# Swapping side chains on a minibinder for a DUF7674 protein

The target was a DUF7674 domain-containing protein.

Target sequence: MKQFNESLVRKMERLASITISSLQLGKKARTKRCLALADELLSKGNEEMKNAITNVYLYSVSHYLELNRYPISKMLPVTLRNEYVKQINTSGV

Starting minibinder: SEKEFELDFLDLINAVLNGEIDSAEARRKLAELRKKYGEEFFKAYAKRFGLNPDELEEAIASDND

Predicted starting complex, target first:
């Protein structure tokens, strides 16, 4: 159980890294495919998947988008965007 | 199990998205997953995420060009 969750965390870290790298390289199509996959995993995945997307993938990607002044609300598909807004409201930001 | 399939499938997808493997290797790995977990499971999972083997192979082949 714990080992299984750690494996999923690593894969979401990898997906976040690939997303950020594709942004840095200007690979718009790849960036869009990465975000769409993460959005689908958050929407239709089990609870372990949803937690990994939320706590690992979205945290990393949203931090990068904020730091580099990307239009984050326009870039995030709807499920990821809704989760991002929830996290901002919960943290009091 | 479903969780094991998810990890293996995510490994494959990450490798494709990162450009680590070509279309021939991606097709071979997809066939291995189908054999290991069964065609019905693979098709149901791919449909759930809007991916199917033919679309994935097509996208990989296009990127390799």
């Amino acid at each position: 159980m714990k080992q299984f969750n750690e494996s999923l965390v690593r894969k979401m870290e990898r997906l976040a890294s690939i997303t950020i790298s594709s942004l840095q390289l200007g690979k718009k199509a790849r960036t869009k495919r990465c975000l769409a996959l993460a959005d689908e995993l958050l929407s239709k995945g089990n609870e372990e998947m949803k937690n990994a997307i939320t706590n690992v993938y979205l945290y990393s990607v949203s931090h990068y988008l904020e730091l580099n002044r990307y239009p984050i609300s326009k870039m995030l598909p709807v499920t990821l965007r809704n989760e991002y807004v929830k996290q901002i409201n919960t943290s009091g930001v | 199990s479903e969780k094991e399939f998810e990890l293996d499938f995510l490994d494959l997808i990450n490798a494709v998205l990162n450009g680590e493997i070509d279309s021939a290797e991606a097709r071979r790995k997809l066939a291995e997953l189908r054999k290991k977990y069964g065609e019905e499971f693979f098709k149901a999972y791919a449909k759930r995420f809007g991916l199917n083997p033919d679309e994935l192979e097509e996208a990989i082949a296009s990127d390799n060009d």

All structures and binding outcomes described here were predicted by computer, not measured.

## 1. D11W/N14W/R48Y

The prediction for D11W/N14W/R48Y was much weaker binding than for the starting sequence, which remained the working design. In the binder's first helix, D11 had formed a salt bridge with target K11, while N14 had hydrogen-bonded to that lysine's backbone and rested against target R14 and I18. Binder R48, in helix 3, had hydrogen-bonded with target K44.

The variant could not be placed reliably on the target. Bulky aromatics may have disrupted these polar pairings, but no single swap could be blamed.

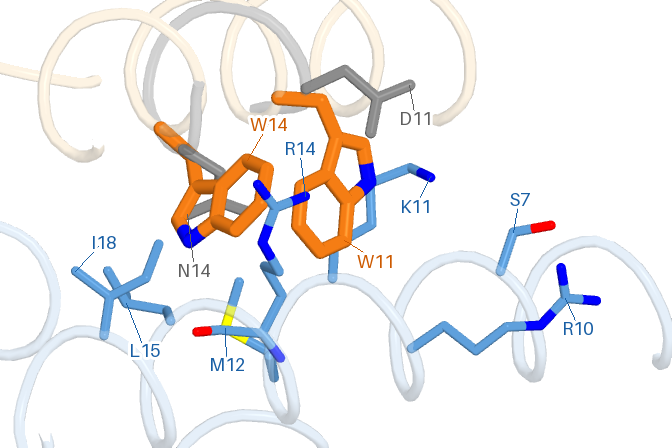
N14W and D11W laid onto the earlier design's pose, with old side chains in gray, new ones in orange, and target residues including K11, R14 and I18 in blue. The close-ups each come from a single predicted structure, whose polar contacts are dashed; a bond that most other predictions lack is treated as absent in the text.

## 2. K3A/N14Q/L17F

With K3A/N14Q/L17F, predicted binding weakened sharply. All three swaps lay in helix 1, where binder K3 had made a salt bridge with target E48, and binder L17 had sat against target C34 while its backbone hydrogen-bonded to target R30.

No dependable binding arrangement emerged. Alanine removed a charge, glutamine lengthened the side chain at position 14, and phenylalanine added a rigid ring. Any of these could have contributed.

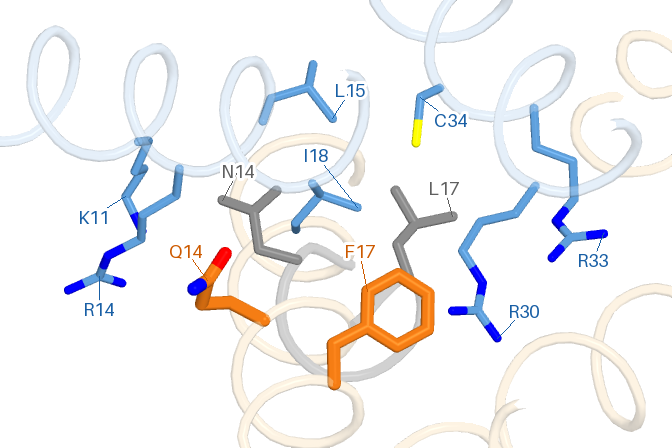
N14Q and L17F, with target residues including K11, R14, I18, R30 and C34.

## 3. L7V

With L7V in place, the binder was expected to bind less well than the working design. Its L7, in helix 1, had nestled against target S7, L8 and K11, whereas the valine variant's position on the target was uncertain. Valine is also hydrophobic, but it is shorter and less comfortable in a helix, so lost reach or a less stable helix could explain the decline.

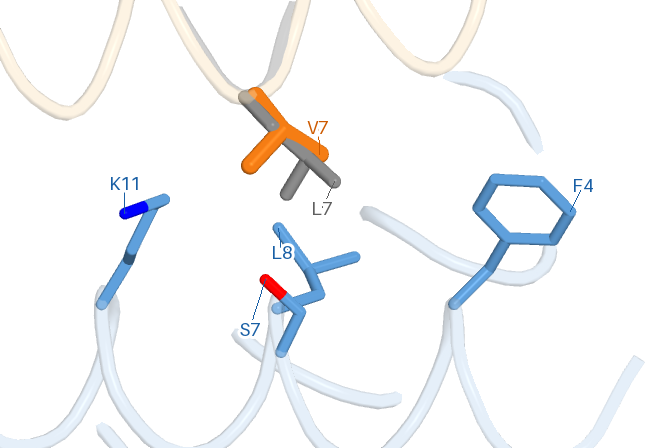
L7V beside target F4, S7, L8 and K11.

## 4. D63M

For D63M, modelled binding improved greatly, and the swap joined the working design. Binder D63, in helix 4, had formed a salt bridge with target R33. The methionine instead hydrogen-bonded to that arginine through its backbone.

A backbone bond does not require methionine, so the contacts did not explain so large a gain. Exposed salt bridges often contribute little because water competes for both charges, and this one was apparently dispensable.

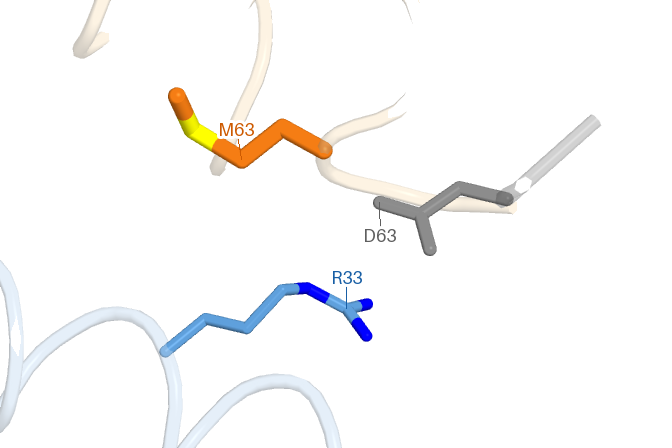
D63M and target R33, with the old binder laid onto the new pose.

## 5. A59K

A59K improved the predicted affinity and was carried forward alongside D63M. Binder A59, also in helix 4, had made no lasting contact with the target. Lysine, longer and positively charged, reached target E40 and formed a salt bridge, a plausible source of the gain. Elsewhere, binder L10 picked up a contact with target M49.

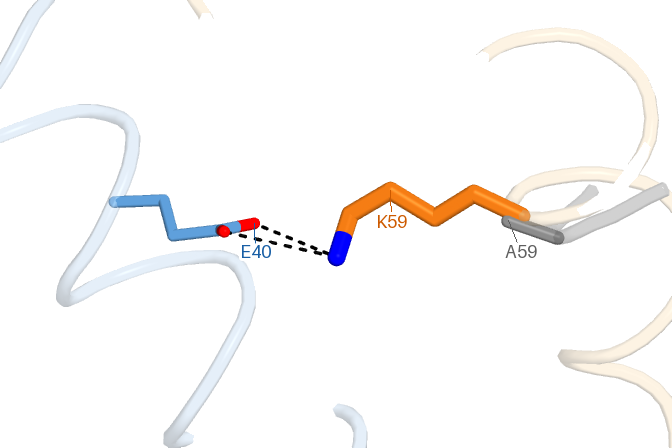
A59K and target E40.

## 6. L17W

The computed effect of L17W on binding, judged against the working design, was a large reduction. Binder L17 had been lying against target R33 and C34, with its backbone bonded to target R30. With tryptophan there, no convincing complex was predicted. The double ring kept the position hydrophobic but probably had the wrong shape for the space leucine occupied.

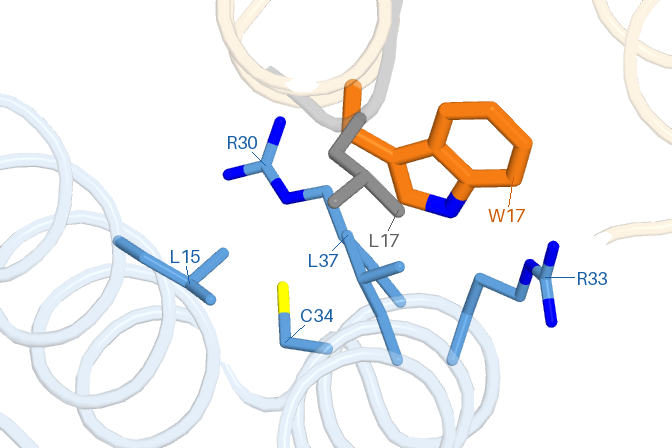
L17W among target L15, R30, R33, C34 and L37.

## 7. F9L/F41I/R48K

For F9L/F41I/R48K, the prediction was stronger binding, and all three swaps entered the working design. Binder positions 9 (helix 1) and 41 (helix 3) had no consistent target contact before or after. Binder R48 had leaned on target K44, which the new lysine only grazed, and binder L10 lost its contact with target M49.

These contacts did not account for the improvement. The smaller hydrophobic side chains may have helped the binder's own helices fit together, though none of the swaps was tested alone.

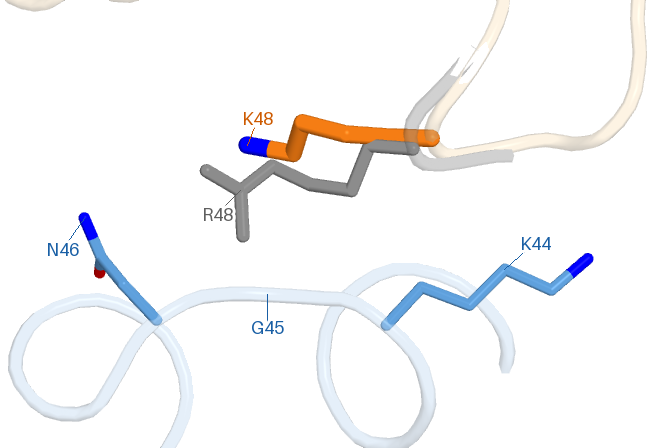
R48K near target K44, G45 and N46.

## 8. K3G/L17E/D65E

With K3G/L17E/D65E, modelled binding fell steeply. Binder K3 had been touching target F4 as well as pairing with target E48, while binder D65, at the chain's end, had only brushed target R33.

The variant had no trustworthy placement. Glycine removed the lysine side chain and may have loosened helix 1, and glutamate put a charge where binder L17 had met target R33 and C34. Their effects could not be separated from each other or from D65E.

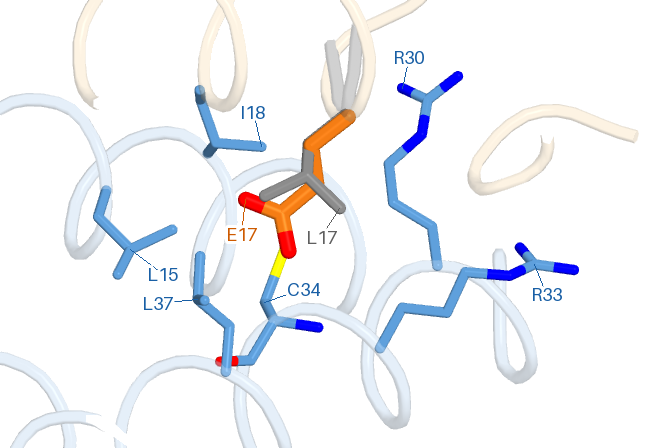
L17E laid onto the earlier design's pose, near target residues including R30, R33 and C34.

## 9. L17H

With L17H in place, the binder was predicted to bind far worse. Leucine's fit against target R33 and C34 gave way to a complex too uncertain to interpret. Histidine is much smaller than tryptophan, so bulk alone seemed an incomplete explanation for this position. Both are flat rings containing polar nitrogen, which suggested a preference for leucine's branched, fully nonpolar side chain.

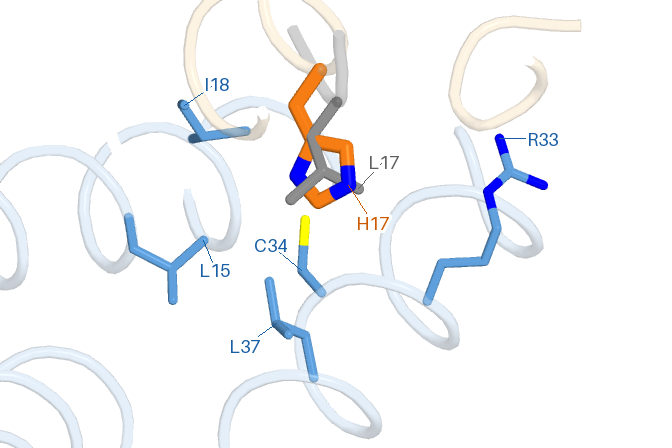
L17H with target L15, I18, R33, C34 and L37.

## 10. L7K/N18M/K29R

For L7K/N18M/K29R, computed binding deteriorated badly relative to the working design. Binder L7 had been tucked against target F4, S7, L8 and K11, and binder N18, farther along helix 1, against target I18. Binder K29, in helix 2, had made no regular target contact.

How the variant would sit was unresolved. A new positive charge beside the target's hydrophobic F4 and L8 and its positive K11 was a reasonable suspect, although the other swaps may have mattered too.

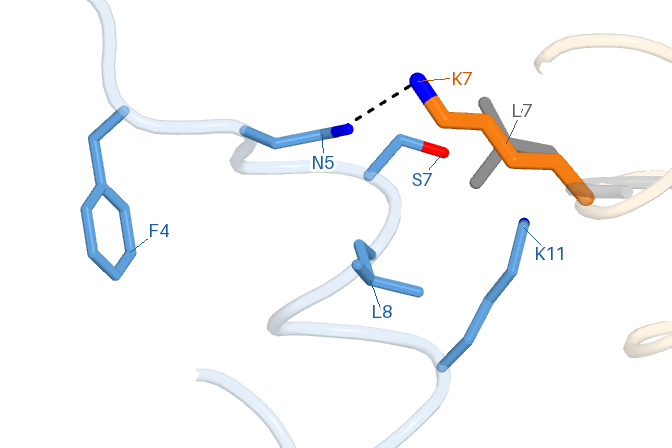
L7K beside target F4, N5, S7, L8 and K11.

## 11. D11G/I13E/M63H

After D11G/I13E/M63H, predicted affinity was much worse. The binder sat differently on the target, and its G11 lacked the salt bridge to target K11, merely skimming target R14 and I18. Binder I13, in helix 1, had lightly touched target L37, whereas E13 formed salt bridges with target R30 and R33. Binder H63 lost the faint contacts methionine had been making with target R33 and L37.

The new salt bridges thus came with a rearranged interface, and apparently did not repay what was lost.

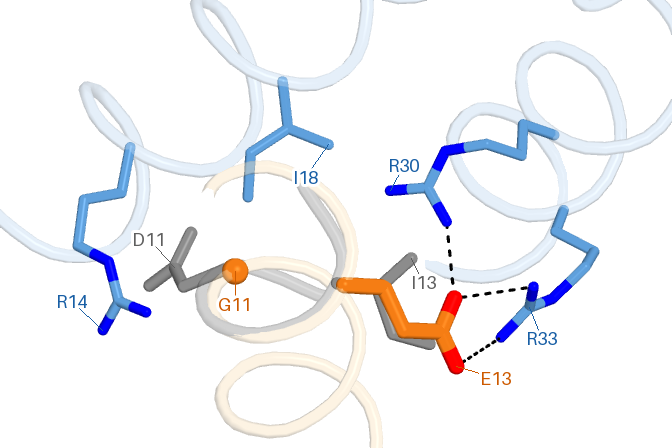
D11G and I13E with target R14, I18, R30 and R33, the old binder laid onto the new pose.

## 12. D65A

The effect of D65A on predicted binding was roughly neutral, so the working design kept D65. That terminal aspartate had hardly reached target R33, while alanine hydrogen-bonded to it through the backbone. The side chain at the binder's tip seemed to matter little.

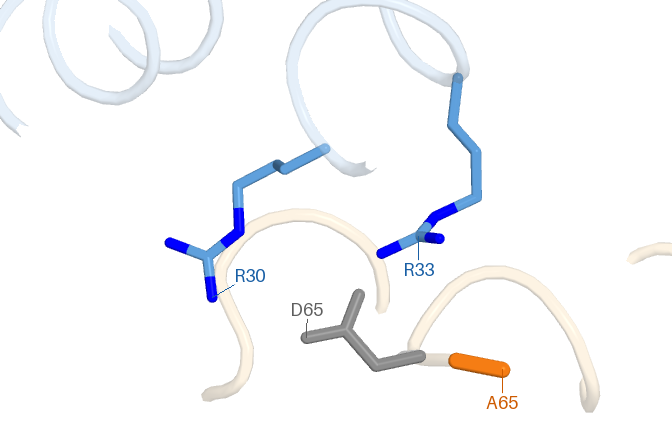
D65A near target R30 and R33.

## 13. D8E/N14I/S62A

The prediction for D8E/N14I/S62A was weaker binding than for the working design. Binder position 8, in helix 1, still made no stable contact, and position 62, in helix 4, still only grazed target R33. Binder I14 lay against target K11, R14 and L15, but lost asparagine's contact with target I18 and its hydrogen bond to the target backbone.

Packing shifted elsewhere too: binder L10 traded target M12 for L41, binder I13 settled against target L37, and binder F49 left target L41. The missing hydrogen bond, which an isoleucine side chain cannot make, was a possible cause but was not isolated.

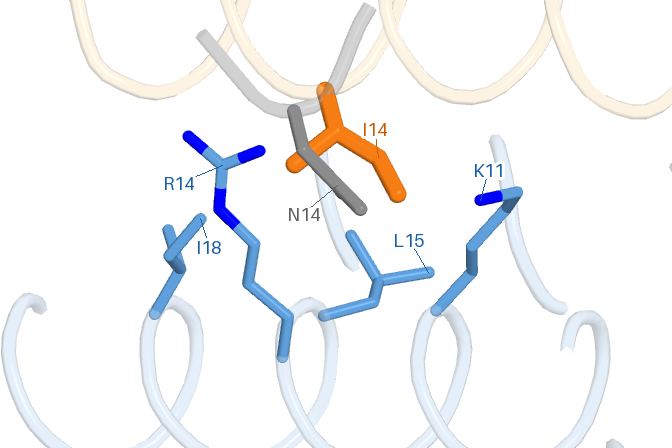
N14I with target K11, R14, L15 and I18.

## 14. L17F/N18D/E20W

With L17F/N18D/E20W, computed binding weakened greatly. Binder F17 kept leucine's contacts and added target L15 and I18. In the loop after helix 1, binder E20 had formed a salt bridge with target R14, but W20 found no steady partner. Binder D18 took over that pairing while staying against target I18.

Binder I13 and M63 both closed in on target L37, but binder K3 and L7 lost target F4. Tighter packing at one end of helix 1 may have cost the fit at the other, though the contacts did not clearly explain so large a drop.

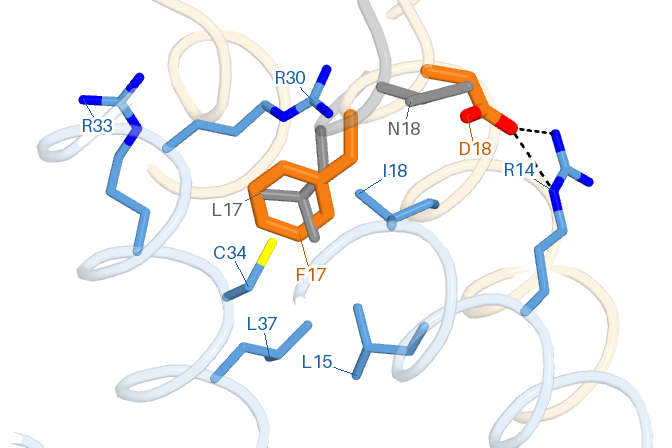
L17F and N18D among target residues including R14, L15, I18, R33 and C34.

## 15. E6Y

With E6Y in place, the binder was expected to bind more weakly. Its E6, in helix 1, had rested against target M49, and tyrosine held no lasting contact. Binder L10 gained target M49, while binder F49 lost target L41. Glutamate can pack through the carbon atoms of its flexible stem, and the stiffer ring perhaps could not lie the same way.

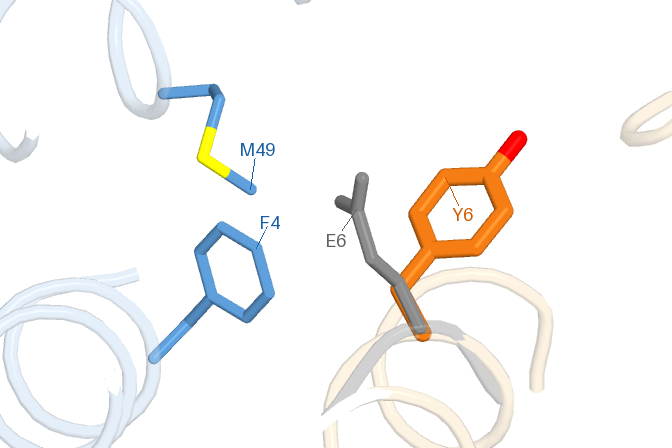
E6Y near target F4 and M49.

## 16. F49Y

For F49Y, modelled binding stayed about the same, and the swap was not kept. In helix 3, binder Y49 covered target E40, L41 and K44 just as phenylalanine had, and added a backbone hydrogen bond to that lysine. The shared ring probably did the useful work, with the hydroxyl simply tolerated.

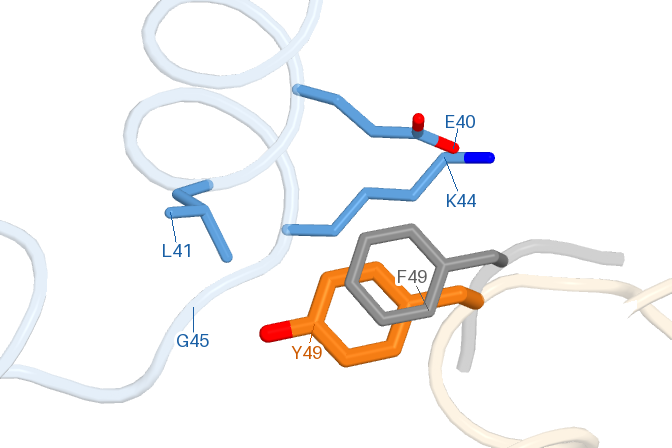
F49Y with target E40, L41, K44 and G45.

## What this target wants from a binder

The best design overall carried F9L/F41I/R48K/A59K/D63M. It was predicted to bind far better than the start, with a confidently modelled interface.

Final sequence: SEKEFELDLLDLINAVLNGEIDSAEARRKLAELRKKYGEEIFKAYAKKFGLNPDELEEKIASMND

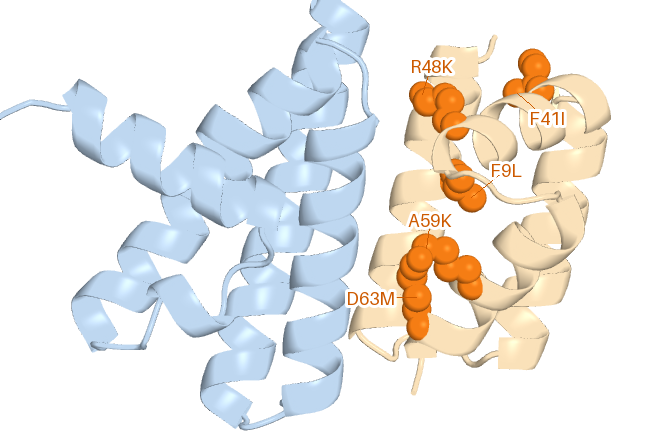
The whole final complex, with the target in pale blue, the binder in pale orange, and side chains that differ from the start as orange spheres.

The predictions favored an interface carried by the binder's first helix, with leucines meeting the target's nonpolar surface: L7 against target F4 and L8, L10 against target K11 and M12, and L17 against target R33 and C34. Among them, binder N14 offered a short amide to the target backbone, while binder E6 and N18 rested on target M49 and I18, respectively. Complementary charges paired binder K3 with target E48, binder D11 with target K11, and binder E20 with target R14, though none of these was tested alone.

Beyond that helix, the predictions favored an aromatic ring at binder position 49, a lysine at 59 to reach target E40, and methionine over aspartate at 63. F9L/F41I/R48K helped as a set. The clearest things to avoid were tryptophan or histidine at 17, valine at 7 and tyrosine at 6. Combinations that replaced binder D11 or N14, or put a charge at 7, 13 or 17, also lowered predicted binding, even when they created new contacts.